Mutating a minibinder against a rosid ADP-ribosyl cyclase

The target was an ADP-ribosyl cyclase/cyclic ADP-ribose hydrolase from rosids.

Target sequence, possibly a single domain: MSVTIPSPMNSMSPQGLSTSSSSTPWWKYDVFLSFRGDDTRRSFTGHLYDALKRKGVLTFRDDENLERGKSISQELLNAIEESRVAIIIFSKNYASSTWCLNELEKIVRSMKEMGLTILPVFYDMDASDVRNQTGPFQNAFDDLEDQFKENLEKVETWRVALREVANLASWPLQNR

Starting minibinder and first parent sequence: MRRRRSDRIMKRFLRFAAHVNRKQEDIRELRRRRKKDGGDEEEIEELEEEFIEILLESLIQFFS

Backbone model:
Amino acid sequence: MSVTIPSPMNSMSPQGLSTSSSSTPWWKYDVFLSFRGDDTRRSFTGHLYDALKRKGVLTFRDDENLERGKSISQELLNAIEESRVAIIIFSKNYASSTWCLNELEKIVRSMKEMGLTILPVFYDMDASDVRNQTGPFQNAFDDLEDQFKENLEKVETWRVALREVANLASWPLQNR
Amino acid sequence: MRRRRSDRIMKRFLRFAAHVNRKQEDIRELRRRRKKDGGDEEEIEELEEEFIEILLESLIQFFS
């Protein structure tokens, strides 16, 4: 007997989709990995990916080196939406890649709209440099502002996304 | 009286994320000391393996 949860008044599921979350979930991946390949693919991120796979964690590894070095594909954007957790591995050259930044923007949007859980990892980086776009990210954003001076709203969108994700990691430290 | 189970999943994930990031800070501090002292870094590799195991265990717990 529960005093608890008022049932949702209406079903969220489409009527023709009678799935249980354990047999046909809406997600295809447990984890989506977002990272700068040049920084960590053959080291930290590769080892993490291998460990996840050994434990049967369904993992999509974003690797911009598999694309013609260009635009994010629709398949990649779909994988983000169909993931339970996005692990973002921030490293010194992450913000130097518009591929990574566009991926980050989609990840943040998916958190807000679909409930994707974001876990930021700061690999050899200060979280404050991600939050404020300082340190290694300063030069990256100087270049982005120069490159995108006719669409500075896009650059600001990336700055806001970085700050939002960095703030997720600072909750326990905000009292300091 | 609350059922505490679903709200605890989110709070547990947030503590896990904070723990993970504290371990990364420890590794970064060790790297700074090793660079200043001129040493090389088998110790850093061991710490990164430990960090990966903590991350993996926490994710599996979050998913189960």

All structures and outcomes described here came from computation, and none was measured.

The first variant combined the binder mutations R3N and I52F, and its predicted affinity decreased. In the parent sequence, R3 had no steady contact with the target, whereas I52, in the second helix, packed against target F44, H47 and L48. The variant could not be placed on the target with confidence. A plausible inference was that a rigid phenyl ring fitted this site less well than isoleucine, although R3N could have contributed.

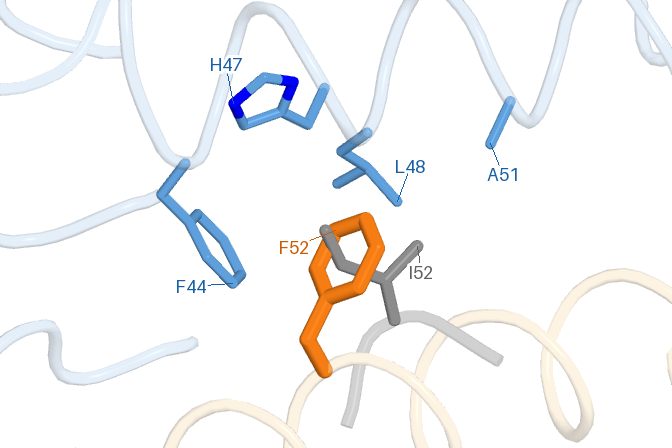
Binder mutation I52F, with the old side chain in gray, the new one in orange, and target F44, H47, L48 and A51 in blue. The close-ups each come from a single predicted structure, whose polar contacts are dashed; the discussion ignores those that don't recur across predictions.

With R3L, F16G, L55N and F62Q, the modelled interaction became much weaker. Binder F16 had rested on target L119, L55 on target L48, and F62 on target V85. These nonpolar side chains gave way to polar amides or to glycine, which also tends to destabilize helices. No reliable pose emerged, and the loss could not be assigned to any one mutation.

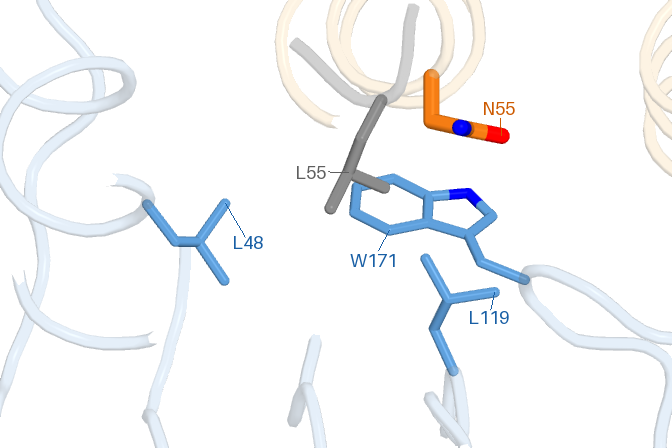
L55N beside target L48, L119 and W171.

The pair M1V and E48L was predicted to impair binding severely. M1 had no lasting contact, but E48, in the binder's second helix, packed against target Y123 and formed a hydrogen bond with it. A leucine side chain cannot make that bond, which may explain why the binder no longer had a well-defined position.

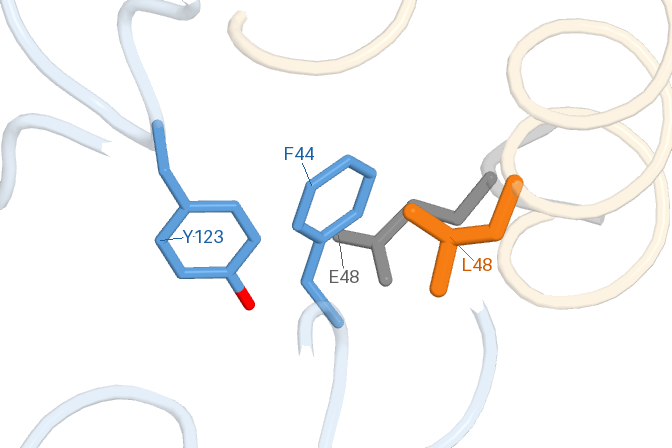
E48L with target F44 and Y123.

A variant carrying Q24I and I52Q was far inferior by the score. Binder Q24 had packed on target V121, and I52 on the patch around target F44 and L48. The new complex was too uncertain to interpret, but burying a glutamine amide against nonpolar residues would be expected to carry a desolvation cost.

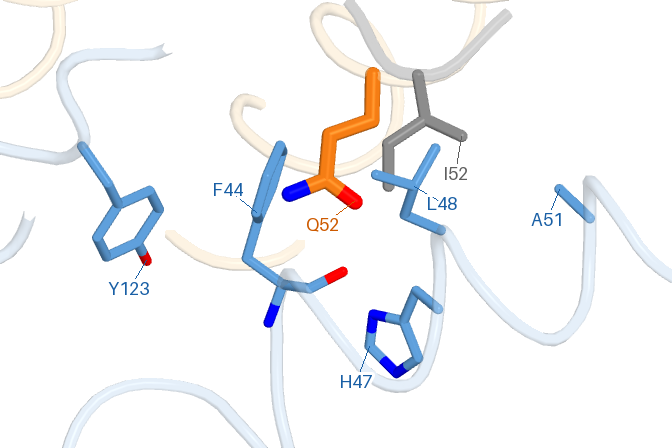
I52Q, laid onto the parent's pose, with target F44, H47, L48, A51 and Y123.

F13H together with I60K left predicted affinity about the same. In the first helix, F13 had covered target T117, I118 and L119, whereas histidine reached only T117. In the second, lysine lost the packing of I60 against target K55. Elsewhere, binder L14 gained target L168 while binder A18 left target P172. Neither original side chain appeared essential, but the parent sequence was retained.

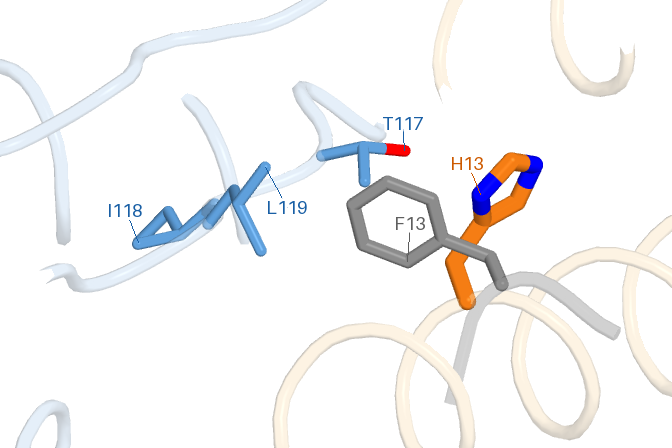
F13H alongside target T117, I118 and L119.

K11L and L56V were predicted to strengthen binding. Position 11 had no steady target contact before or after, and V56 packed against target A51, L52 and K55 just as leucine had. The contacts therefore did not explain the gain, although they showed that a smaller aliphatic residue could serve this site. Both mutations entered the parent sequence.

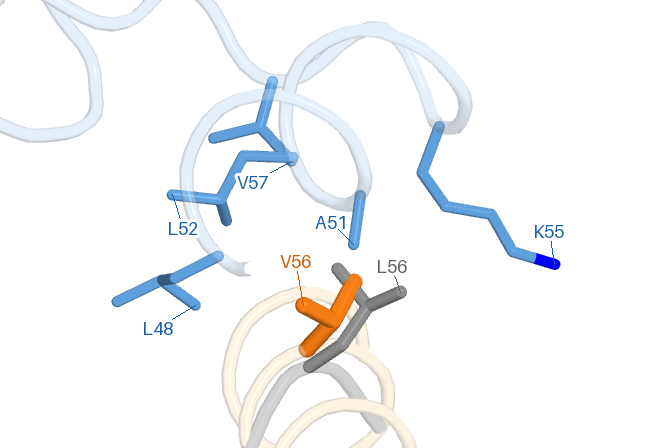
L56V among target L48, A51, L52, K55 and V57.

Adding R8Q and F63M made little difference to the score. Position 8 remained free of steady contacts. F63, at the end of the binder's second helix, had packed on target D30, V31, R84 and V85. Methionine kept D30 and R84, reached target V57, and formed a backbone hydrogen bond to R84. Its flexible nonpolar chain seemed an adequate substitute for the ring, but neither mutation was kept.

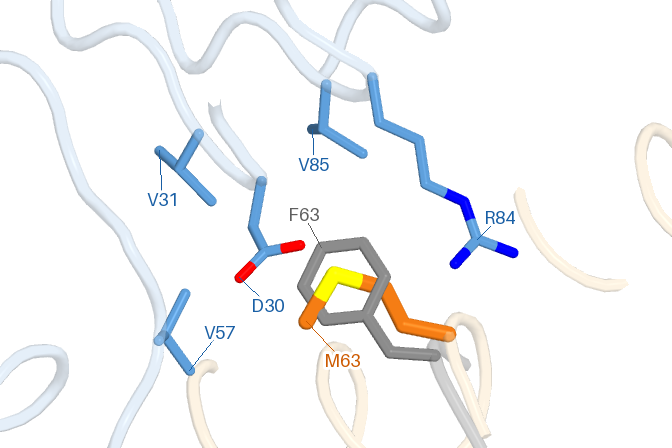
F63M with target D30, V31, V57, R84 and V85.

For V56F with F63Q, predicted affinity decreased sharply, and no dependable pose was found. Phenylalanine may have crowded the site at target A51, L52 and K55, which had accepted both leucine and valine. Glutamine, meanwhile, put a polar group where F63 had covered target V31 and V85. Either change could have been responsible.

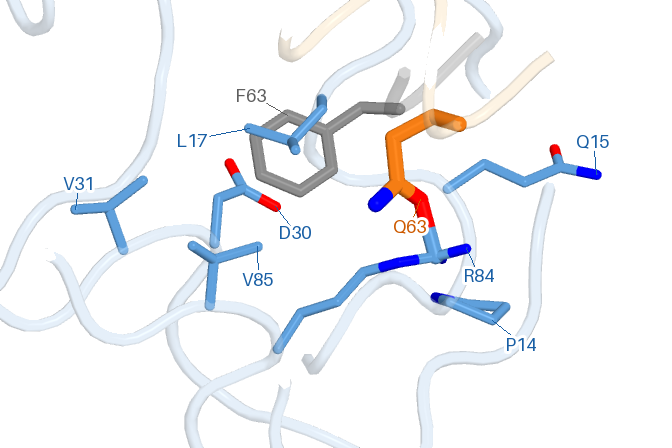
F63Q with target P14, Q15, L17, D30, V31, R84 and V85.

The R5Q and I60V variant scored roughly level with the parent sequence. Neither residue at position 5 held a steady contact, and V60 packed against target K55 as isoleucine had. The extra carbon of isoleucine apparently mattered little, and the parent sequence stood.

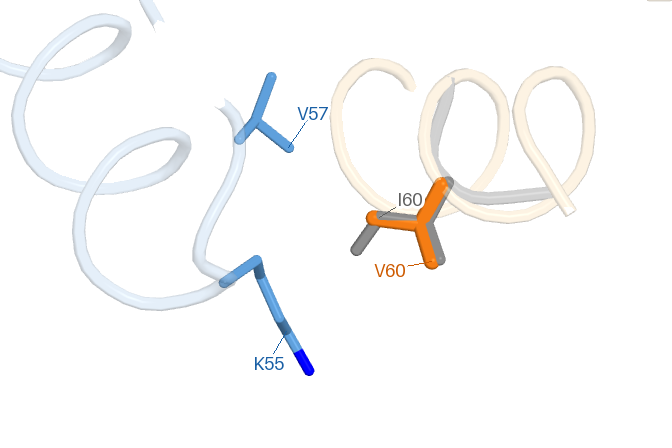
I60V next to target K55 and V57.

Combining N21H, E48L, I60V and F63Y was predicted to weaken binding greatly. Binder N21 had hydrogen-bonded to the backbone of target P120 and packed on target F122, an arrangement that the bulkier histidine might not reproduce. E48L again removed the side chain that bonded to target Y123, and F63Y added a hydroxyl near target V31 and V85. The pose became uncertain. Having been tolerated earlier, I60V was the least likely cause.

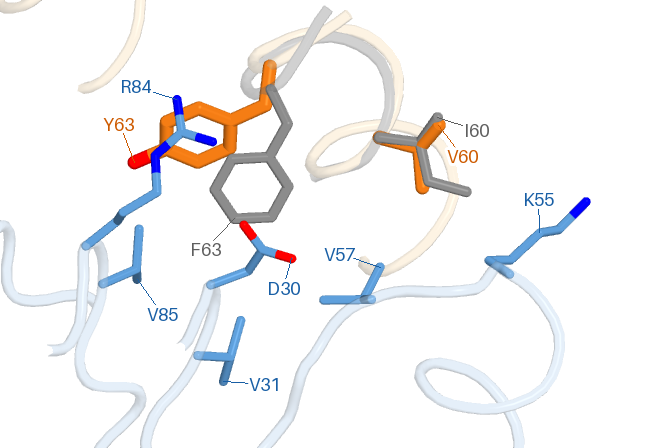
F63Y and I60V with target D30, V31, K55, V57, R84 and V85.

When I9F and S64F were introduced, the modelled interaction got stronger. Neither original residue had a steady contact; F9 only grazed target T117, and the terminal F64 made no lasting contact. The binder shifted, however, so that R5 hydrogen-bonded to target T117 and the backbone of target G115, while L14 met target L168. Some packing by binder F51, F62 and F63 was lost. The benefit may have come from this repositioning, and both mutations were carried forward.

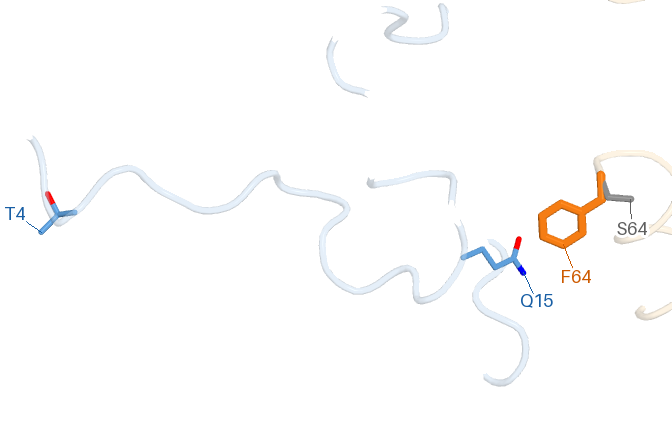
S64F near target T4 and Q15.

The variant with A17I, N21F, E57Y and F63K was markedly inferior by the score. Binder N21 had hydrogen-bonded to the backbone of target P120 and F122; phenylalanine could not, and lay against target A169 and L173 instead. Residue 17 moved from target A169 to P172, and E57Y removed a salt bridge to target K55. K63 paired with target D30, but left target V85 and brought its positive charge close to target R84. In the shifted pose, the new contacts apparently failed to compensate for the lost ones.

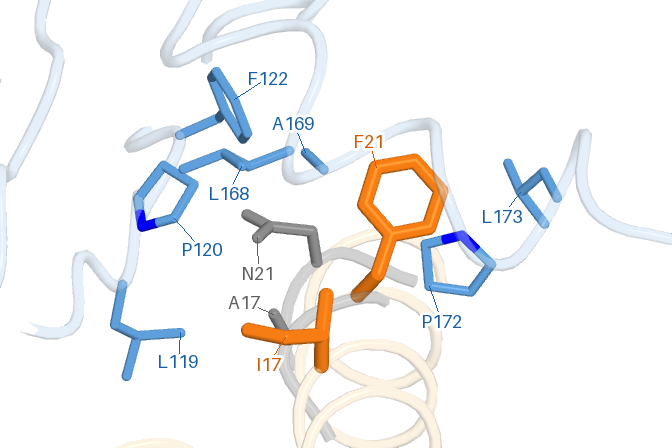
N21F and A17I with target L119, P120, F122, L168, A169, P172 and L173.

R28Q plus L59F caused a large decrease in predicted affinity. R28, in the binder's first helix, had lain along target D124, M125 and D126, forming a salt bridge with D124. Glutamine hydrogen-bonded to the backbone of target F122 but could not replace the charge pairing. F59 packed on target V31, L52, V85 and I87, where leucine had made only glancing contacts, and the pose moved. The lost salt bridge or displacement by the larger ring could each have outweighed the added packing.

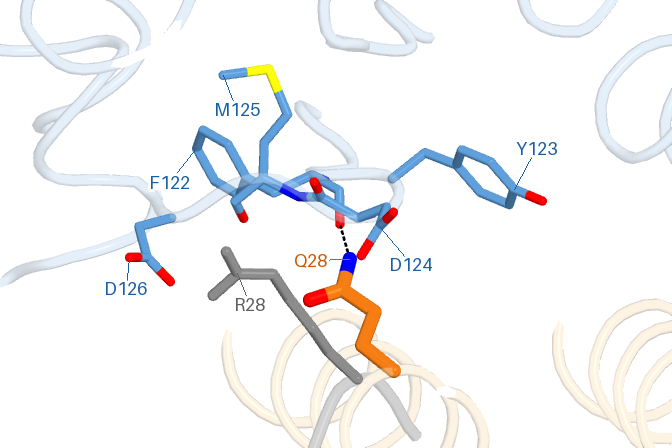
R28Q with target F122, Y123, D124, M125 and D126.

L14R and A17E left the modelled interaction essentially unchanged. Arginine preserved the packing on target L168 and added a hydrogen bond to the backbone of target I118. Glutamate kept target A169 and extended to target L119 and P120. Binder R5, however, lost its hydrogen bonds and approached the like charge of target R84. Gains and losses may have cancelled, and the variant was set aside.

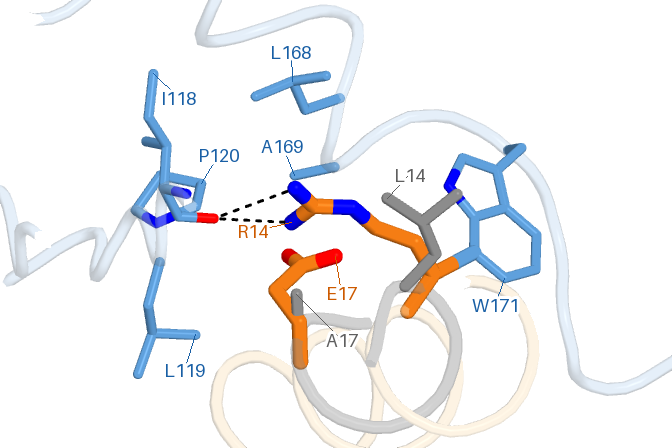
L14R and A17E with target I118, L119, P120, L168, A169 and W171.

R4L with I52R was predicted to impair binding substantially, and the binder could not be confidently positioned. R4 had no steady target contact, so the likelier cause was the long, charged side chain replacing I52 against target F44, H47 and L48. Together with the phenylalanine and glutamine variants, this suggested that the site favored a compact aliphatic residue.

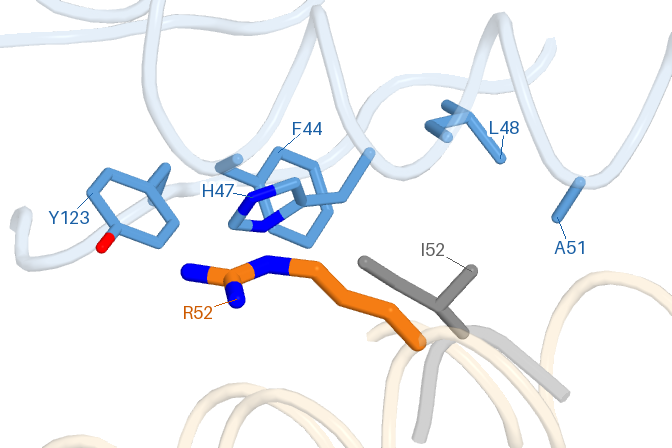
I52R, laid onto the parent's pose, with target F44, H47, L48, A51 and Y123.

The combination of M10R and Q24L was superior by the score. Q24, in the first helix, had only brushed target F44 and the stretch from V121 to D124, whereas leucine packed against F44. Nonpolar contact with that ring was a reasonable explanation, although M10R was not tested separately. Position 10 had no steady contact in either form, and binder R5 lost its hydrogen bonds. This variant became the parent sequence.

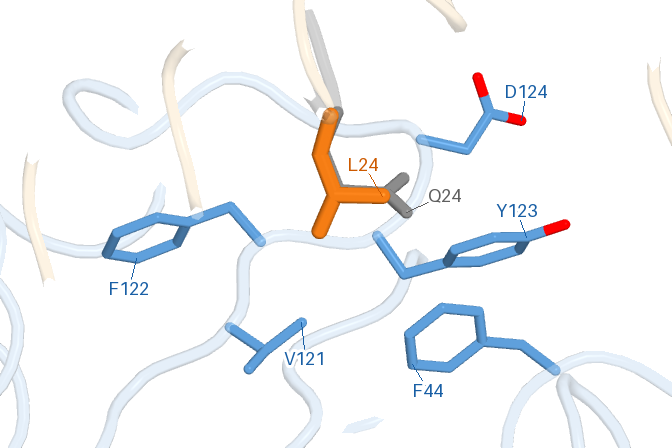
Q24L with target F44, V121, F122, Y123 and D124.

With S6L, F13V, F62I and F63M, predicted affinity increased. L6 gained packing on target G115, and the smaller V13 still contacted target T117 and L119. Position 62 had no steady contact with either side chain. M63 kept the backbone hydrogen bond to target R84 and the packing on target V85, while exchanging target T117 for D30 and V31. As the pose shifted, binder F9 settled against target R84, V85 and T117, perhaps using room freed by the smaller residues. F63M had earlier been neutral alongside R8Q, so the gain may have depended on context. All four mutations were kept.

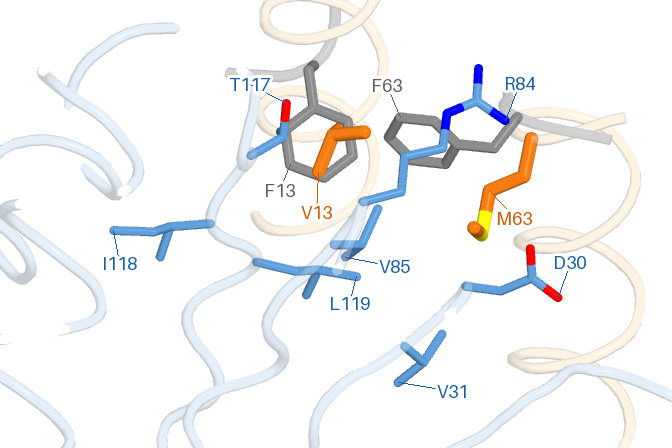
F63M and F13V with target D30, V31, R84, V85, T117, I118 and L119.

D7E and E25A produced no appreciable change in predicted affinity. Position 7 had no steady contact before or after. Alanine removed the close approach of binder E25 to the like charge of target D126, and binder N21 gained packing on target V121. The repulsion may have been minor, and the parent sequence was retained.

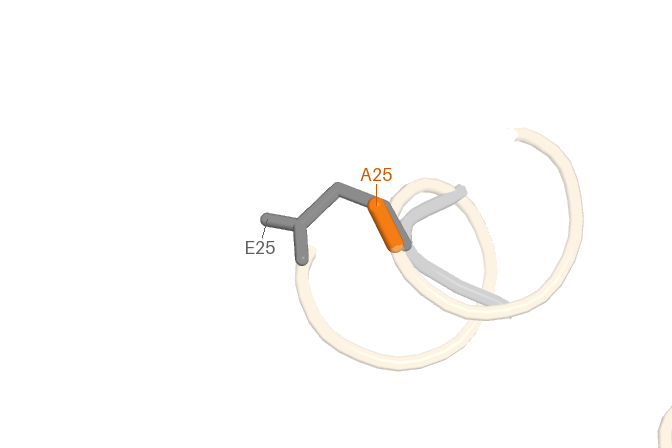
E25A, with no target residue near enough to be drawn.

The best design thus carried S6L, I9F, M10R, K11L, F13V, Q24L, L56V, F62I, F63M and S64F. It was far superior to the starting design by the score, and its interface was predicted with confidence.

Final sequence: MRRRRLDRFRLRVLRFAAHVNRKLEDIRELRRRRKKDGGDEEEIEELEEEFIEILVESLIQIMF

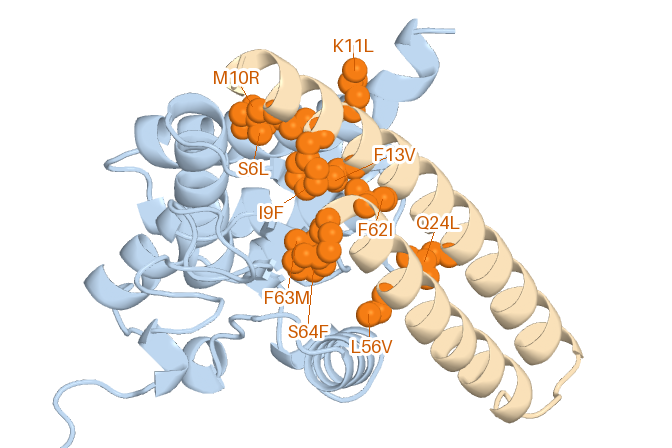
The final complex, with the target in pale blue, the binder in pale orange, and side chains differing from the start as orange spheres.

The predictions favored two binder helices presenting nonpolar side chains of suitable size. I52 covered target F44, H47 and L48, with L24 also against F44, and V56 fitted target A51, L52 and K55. F9 and M63 met the region around target V85, while V13 and F16 lay on target L119. In the final model, L6 and L11 extended the packing to target G115 and W171.

Polar residues were favored where they had specific partners: N21 with the backbone of target P120 and F122, E48 with target Y123, R28 with target D124 and D126, and E57 with target K55. In the final model, R10 also bonded to target T117 and the backbone of M111 and L116.

Positions 13, 14, 25 and 60 appeared tolerant. The predictions argued against replacing the polar anchors at 21, 28 and 48, against aromatic or polar residues at 52, against large rings at 56 and 59, and against glutamine, lysine or tyrosine at 63. Because every variant carried several mutations, these preferences remained inferences, best supported at positions 48 and 52, where different combinations repeatedly lowered predicted affinity.